Target, kinesin light chain from sordariomyceta (possibly a single domain): MLTSIGNLASTFWKQGRWEEAEKLNIRVLEARKTKLGANHPDTLVSMGNLASTYRIQGRWKEAEKLEVQALEMSKMKLGTDHPDTLASMNDLAGIYWDSTRFEEAKTLMRHCVQLRGVRLGDKHLDYLSAAKTLARWES

Starting nanobody, numbered sequentially along the chain: QVQLVESGGGLVQAGGSLRLSCAASGFTGSIEMMAWYRQAPGKEREWVAAIIVETGYTKYADSVKGRFTISRDNAKNTVYLQMNSLKPEDTAVYYCYVDSDDYYWGQGTQVTVSA

Here is the predicted structure of the unmutated complex.
């Protein structure tokens, strides 16, 4: 049930229906907080999804608040090098970059690239994606 | 190499019009969305308009609705921003923003609207 609503929110987001996606993501987040708890990995994924809808709208302070919260909780629950933690680092770095916090973005992305390299190897798509972004930011 | 080249900025009197363009090249992935942001002196960047490439769906910030029109030329991977009824508060650097395999920013084009 909640997964299907999350899939619909993702579809709306890709279609540019950002307010509709936001409403659905808020509903999923609140339901998961209630049913699974604020620190559950699925709840943290929902926080990231909501942050992404704020990011594309230029609501970077709102996006940052959620993604920082999700990142810190992911570090505690899953570990600092867990793929979901690194995805949250990557997303937070993007929020910093889009809001012109360039040095904070580069610092965080360097950590993400380093850890993805160690964890996943230099041929993994997630590593390559982060490394390409970092290279572009540093050029 | 990915490039976003904005053009069409300049100085215009209040009430006038400008048309911005952003030519996108060097993308290896599909372009999903093209947008315009702007940054006025001393302010944060703000979203202005977006177009979804697959569907042609367009979306605007409240401050520009009815005055600005976003469009694109599919054959050229070029997005346009037609800015009508310009106001001094529209003065800003306008940036092209593209969602593809990553999010990409152009270098910006200055728009100055004199009273």
């Amino acid at each position: 049930m909640l997964t299907s609503i999350g899939n619909l929110a993702s579809t709306f987001w890709k279609q540019g229906r950002w307010e509709e996606a936001e409403k659905l993501n808020i509903r999923v987040l609140e339901a998961r907080k209630t049913k699974l708890g604020a620190n559950h990995p699925d709840t943290l994924v929902s926080m990231g999804n909501l942050a992404s809808t704020y990011r594309i709208q230029g609501r970077w302070k709102e996006a940052e608040k959620l993604e920082v919260q999700a990142l810190e909780m992911s570090k505690m629950k899953l570990g600092t090098d867990h793929p979901d933690t690194l995805a949250s680092m990557n997303d937070l770095a993007g929020i910093y970059w889009d809001s012109t916090r360039f040095e904070e973005a580069k610092t965080l992305m360097r950590h993400c690239v380093q850890l993805r390299g160690v964890r996943l190897g230099d041929k993994h798509l997630d590593y390559l994606s982060a490394a390409k972004t970092l290279a572009r930011w540093e050029s | 190499q990915v490039q976003l080249v904005e053009s069409g900025g300049g100085l215009v009197q209040a009430g006038g019009s400008l048309r911005l363009s952003c030519a996108a090249s060097g993308f290896t992935g599909s372009i999903e969305m093209m947008a315009w942001y702007r940054q006025a002196p001393g302010k944060e960047r703000e979203w202005v308009a977006a177009i979804i490439v697959e569907t042609g769906y367009t979306k605007y910030a409240d401050s520009v609705k009815g005055r600005f029109t976003i469009s694109r030329d599919n054959a050229k991977n070029t997005v346009y921003l037609q800015m009508n009824s310009l106001k001094p508060e529209d003065t800003a650097v306008y940036y092209c923003y593209v969602d593809s395999d990553d999010y990409y920013w152009g270098q910006g084009t200055q728009v100055t609207v004199s009273a």

Every structure and binding outcome here comes from computation, and nothing has been measured.

## Mutant 1

Q: What does Lys59Leu in the binder's CDR2 do?

A: Predicted affinity falls sharply, and the starting design stays. Lys59 lies against target Trp18 and forms a salt bridge with target Glu19. Leucine cannot supply that charge, a likely cause, though the mutant has no reliable pose to inspect.

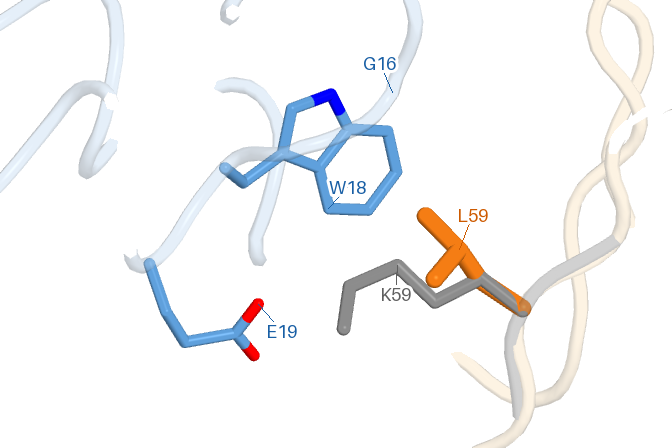
Lys59Leu laid onto the earlier pose near target Gly16, Trp18 and Glu19, with the old side chain gray, the new one orange and the target's residues blue. Each close-up shows one of several predicted models, with close polar atoms joined by dashes; a bond that most other predictions lack is treated as absent in the text.

## Mutant 2

Q: How does Ile52Ala, also in CDR2, fare?

A: It is predicted to be advantageous and becomes the best design so far. Isoleucine touches target Gln15 and Gly16, alanine only Gln15. Binder Thr55 gains a hydrogen bond to the Gln15 backbone, so the smaller residue may let the loop settle. Binder Met33 also shifts from target Ile56 to Trp18, which binder Trp47 leaves.

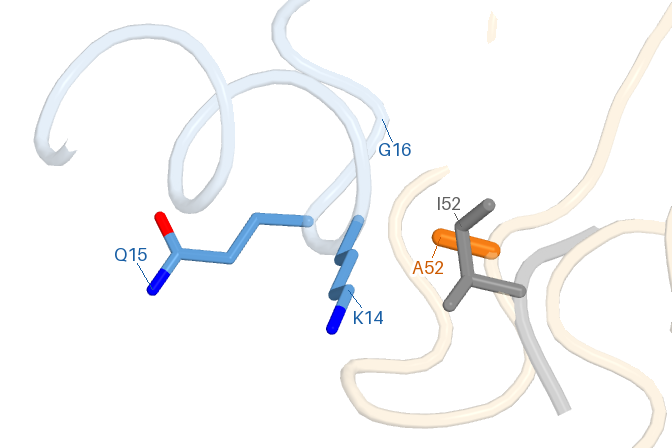
Ile52Ala beside target Lys14, Gln15 and Gly16.

## Mutant 3

Q: With Ala52 in place, what is the effect of Lys59Leu?

A: The mutant is far less likely to bind, by the model, and is dropped. Lys59 still contacts target Trp18 and pairs with Glu19, while leucine again yields no dependable pose. The site appears to need both lysine's hydrocarbon stem and its charged tip.

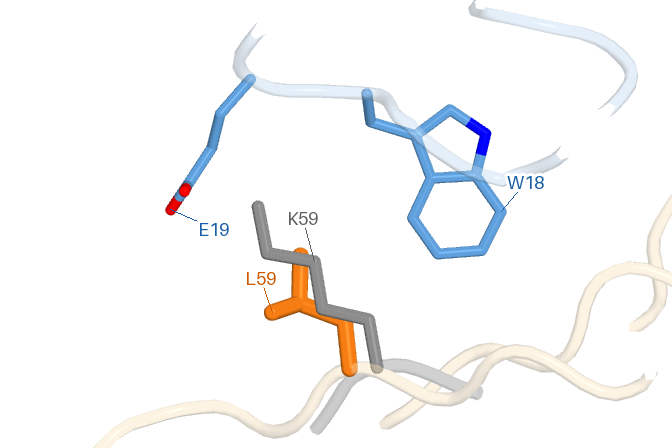
Lys59Leu with target Trp18 and Glu19.

## Mutant 4

Q: What follows from Asp102Phe in the binder's CDR3?

A: This change is predicted to be severely damaging and is discarded. Asp102 hydrogen-bonds to target Thr133 and forms a salt bridge with Arg136, both on a helix. A bulky, nonpolar ring can do neither, which may explain why no convincing pose emerges.

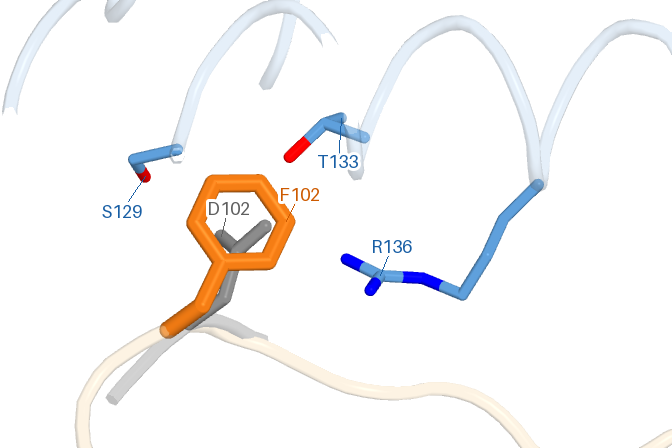
Asp102Phe near target Ser129, Thr133 and Arg136.

## Mutant 5

Q: How does the binder respond to Met33Trp in CDR1?

A: It is predicted to bind more weakly, so Met33 stays. Methionine rests on target Trp18. Tryptophan also reaches target Trp13, Gly16 and Ile56 and hydrogen-bonds to the Trp13 backbone, but binder Tyr103 loses touch with Ile56. The ring may crowd its neighbors despite its wider contact.

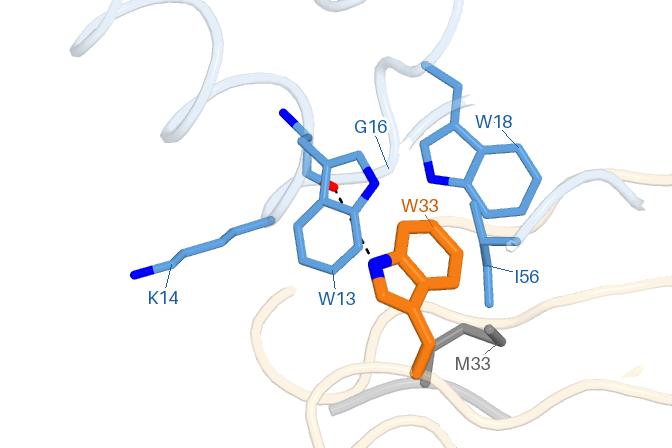
Met33Trp among target Trp13, Lys14, Gly16, Trp18 and Ile56.

## Mutant 6

Q: What happens with Ala52Asn/Lys59Trp/Tyr103Thr/Tyr104Trp, across CDR2 and CDR3?

A: Predicted affinity falls steeply, and none of these changes is kept. Beforehand, binder Ala52 touches target Gln15, Lys59 pairs with Glu19, Tyr103 lies on Arg55 and Ile56, and Tyr104 on Arg136. No trustworthy pose remains. Losing the lysine is a plausible cause, but the changes cannot be separated.

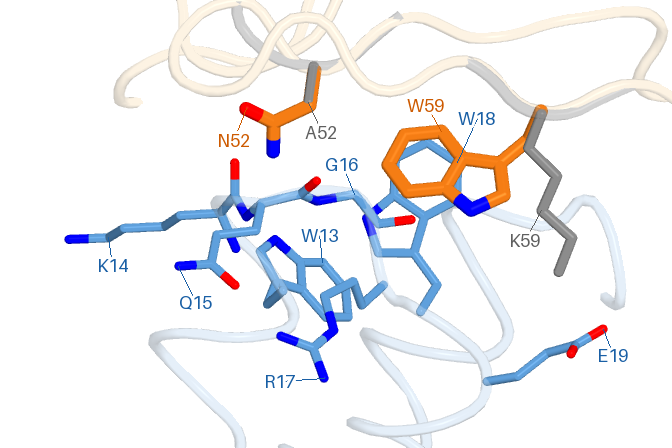
Lys59Trp and Ala52Asn laid onto the earlier pose, beside the target stretch from Trp13 to Glu19.

## Mutant 7

Q: What does Asp102Ser do in CDR3?

A: By the model, this mutant is less likely to bind, and it is set aside. Serine hydrogen-bonds to target Arg136 but gives up aspartate's salt bridge and its bond to Thr133. A neutral hydroxyl seems only a partial substitute for the carboxylate.

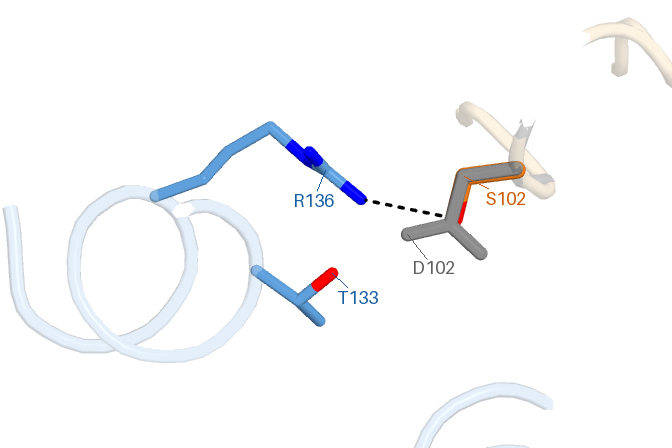
Asp102Ser with target Thr133 and Arg136.

## Mutant 8

Q: How does Tyr104Trp in CDR3 turn out?

A: Predicted affinity falls, and tyrosine is retained. Either ring lies against target Arg136, a partner well suited to aromatics. However, binder framework residues Arg45 and Trp105 lose contact with target Trp60, suggesting that the larger ring disturbs the fit elsewhere.

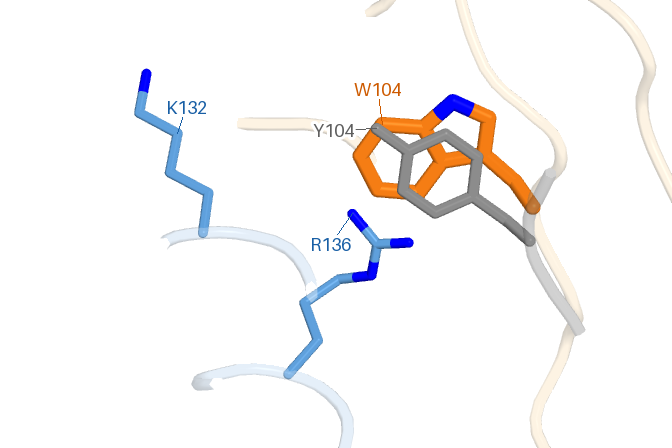
Tyr104Trp near target Lys132 and Arg136.

## Mutant 9

Q: What comes of Tyr57Thr in CDR2?

A: The mutant is predicted to bind more tightly and is now the best design so far. Tyrosine simply rests on target Gly16, whereas threonine also hydrogen-bonds to the Gln15 backbone. A short polar side chain probably suits the exposed backbone where this helix ends. Binder Met33 and Ala52 gain contact with target Ile56 and Trp18, respectively.

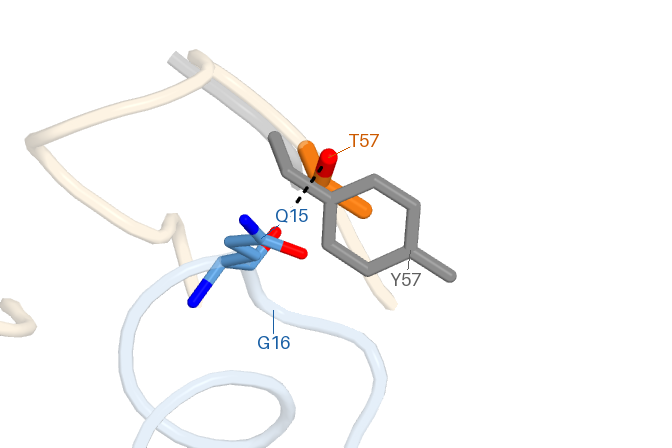
Tyr57Thr beside target Gln15 and Gly16.

## Mutant 10

Q: What is the effect of Asp99Lys in CDR3?

A: Predicted affinity rises, and the change is carried forward. Aspartate only grazes target Trp13 and Ile56, while lysine lies against Trp13. Its long stem and positive charge probably suit the aromatic ring better. Binder Tyr103 gains a hydrogen bond to target Ser52, although binder Glu32 loses contact with target Lys14.

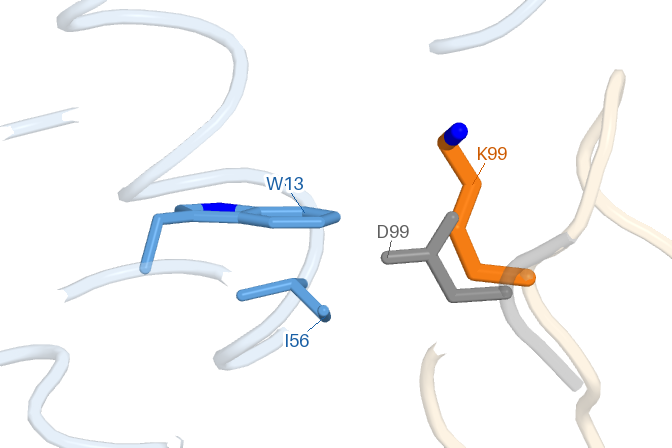
Asp99Lys with target Trp13 and Ile56.

## Mutant 11

Q: How does Ser30Pro/Glu32Asp/Met33Ala/Tyr97Ser, spanning CDR1 and CDR3, fare?

A: The combination is predicted to be advantageous and becomes the best design so far. Binder Asp32 keeps glutamate's contact with target Trp13 and adds a salt bridge to Lys14. Ala33 still touches target Trp18 but leaves Ile56, which binder Lys99 now reaches. Position 30 has no lasting contact before or after.

Ser97 gives up tyrosine's hydrogen bond to target Asp98, while binder Arg45 and Tyr103 gain contacts there. Binder Tyr37 and Tyr103 also lose hydrogen bonds. Smaller side chains may allow a better overall fit, but no single change can take the credit.

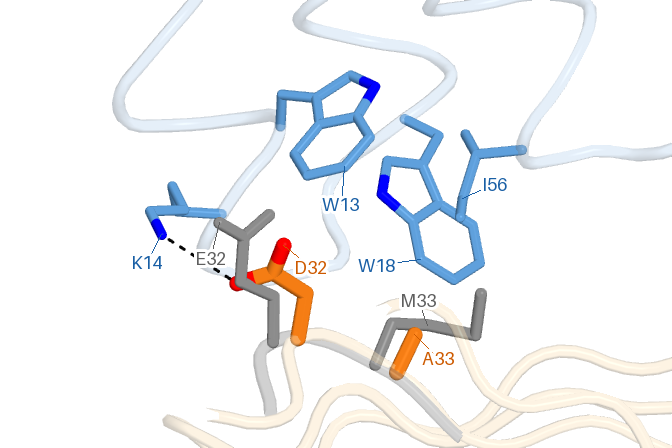
Met33Ala and Glu32Asp near target Trp13, Lys14, Trp18 and Ile56.

## Mutant 12

Q: What does Tyr104Asp do in CDR3?

A: It is predicted to bind much more weakly and is not kept. Aspartate replaces the ring's contact with target Arg136 by a salt bridge, but binder Asp102 loses its own bridge to that arginine. The two acids may compete for one partner, with the aromatic contact lost as well.

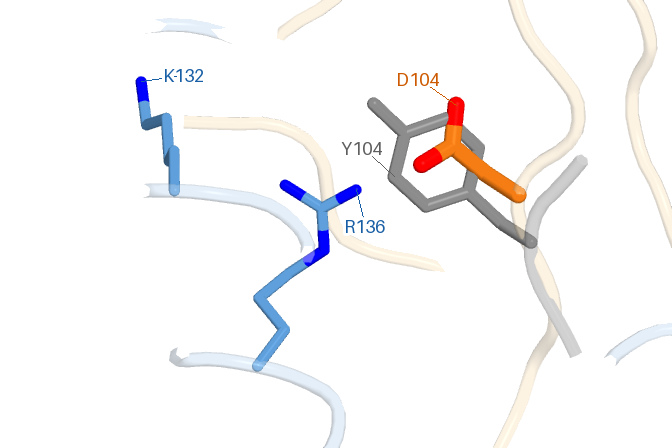
Tyr104Asp near target Lys132 and Arg136.

## Mutant 13

Q: What results from Asp102Gly in CDR3?

A: The change is predicted to be damaging, so aspartate stays. Glycine has no side chain to engage target Thr133 or Arg136 and makes no lasting contact. New contacts elsewhere, including binder Trp47 with target Gln57, apparently do not compensate.

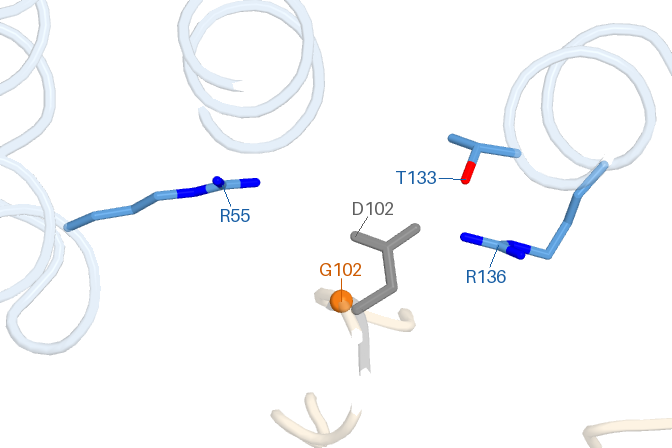
Asp102Gly with target Arg55, Thr133 and Arg136.

## Mutant 14

Q: How does Asp102Arg fare at the same position?

A: Binding is far less likely, by the model, and the mutant is dropped. Arginine keeps a hydrogen bond to target Thr133 but replaces the salt bridge with a like charge near Arg136. Binder Ala33 and Lys99 also lose contact with target Trp18 and Ile56, respectively. Repulsion and bulk probably both contribute.

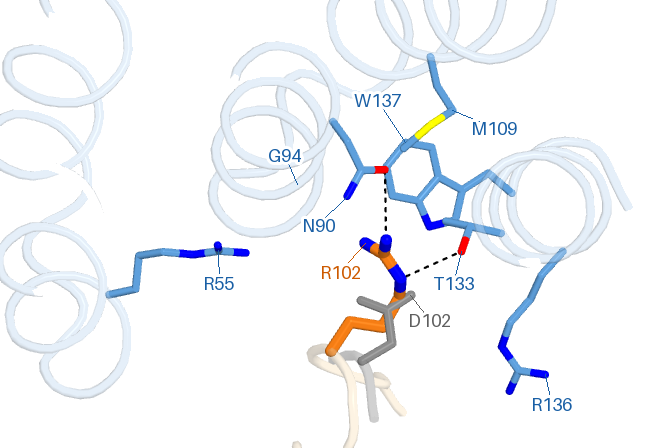
Asp102Arg among target residues including Arg55, Thr133, Arg136 and Trp137.

## Mutant 15

Q: What happens with Glu54Gln/Thr57Gln/Asp102Glu/Tyr104Val, across CDR2 and CDR3?

A: Predicted affinity falls a long way, and the changes are discarded. Binder position 54 only skims the target either way, and Glu102 preserves aspartate's bonds to target Thr133 and Arg136. Gln57, however, loses the hydrogen bond to the target's Gln15 backbone, and Val104 hardly reaches Arg136. These losses are plausible causes, though neither is tested alone.

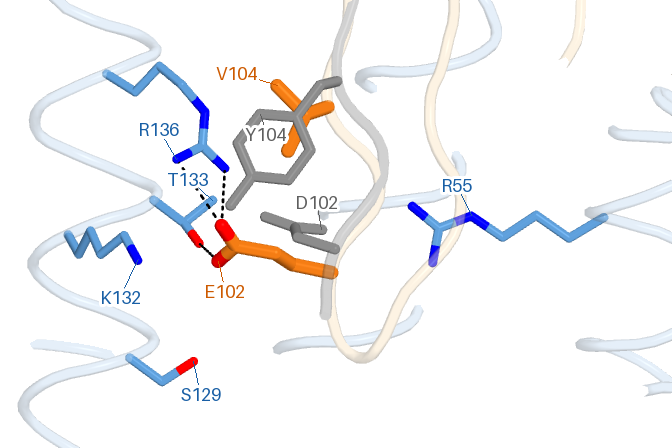
Asp102Glu and Tyr104Val near target Arg55, Ser129, Lys132, Thr133 and Arg136.

## The final design

The best design overall is mutant 11, which carries Ser30Pro/Glu32Asp/Met33Ala/Ile52Ala/Tyr57Thr/Tyr97Ser/Asp99Lys. It is predicted to bind far more tightly than the starting nanobody, and its interface is modelled with confidence.

Final sequence: QVQLVESGGGLVQAGGSLRLSCAASGFTGPIDAMAWYRQAPGKEREWVAAIAVETGTTKYADSVKGRFTISRDNAKNTVYLQMNSLKPEDTAVYYCSVKSDDYYWGQGTQVTVSA

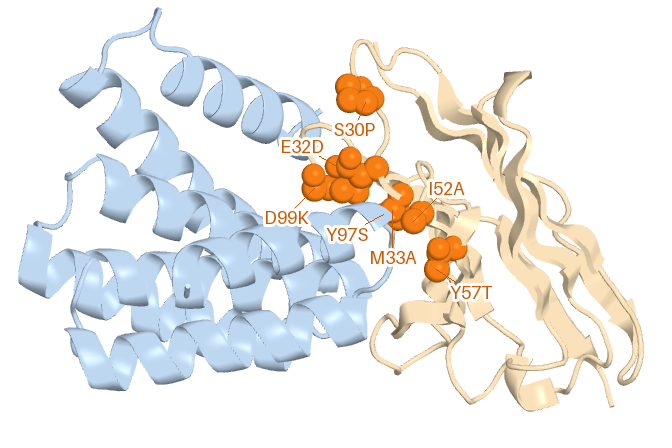
The final complex, with the target pale blue, the binder pale orange and side chains that differ from the start as orange spheres.

## What this target wants

The predictions favor charged anchors at binder Lys59, against target Trp18 and Glu19, and binder Asp102, against target Thr133 and Arg136. Tyrosine at binder position 104 suits that same arginine better than tryptophan or aspartate.

Around target Gln15 and Gly16, they favor compact binder residues: alanine at 52 and a backbone-binding threonine at 57, alongside Thr55. Binder Lys99 suits target Trp13. Binder Asp32, paired with target Lys14, and the small Ala33 are supported only as part of a combination.

The final model also uses binder Tyr103 against target Arg55, Ile56 and Asp98. In the framework, Tyr37, Arg45 and Trp105 meet target Trp60, and Glu44 pairs with target Lys61. None of these binder residues is changed on its own, so their importance is less certain.

The predictions argue against removing the charge at binder position 59 or 102, reversing it at 102, placing a competing acid at 104, or putting tryptophan at 33 or 104.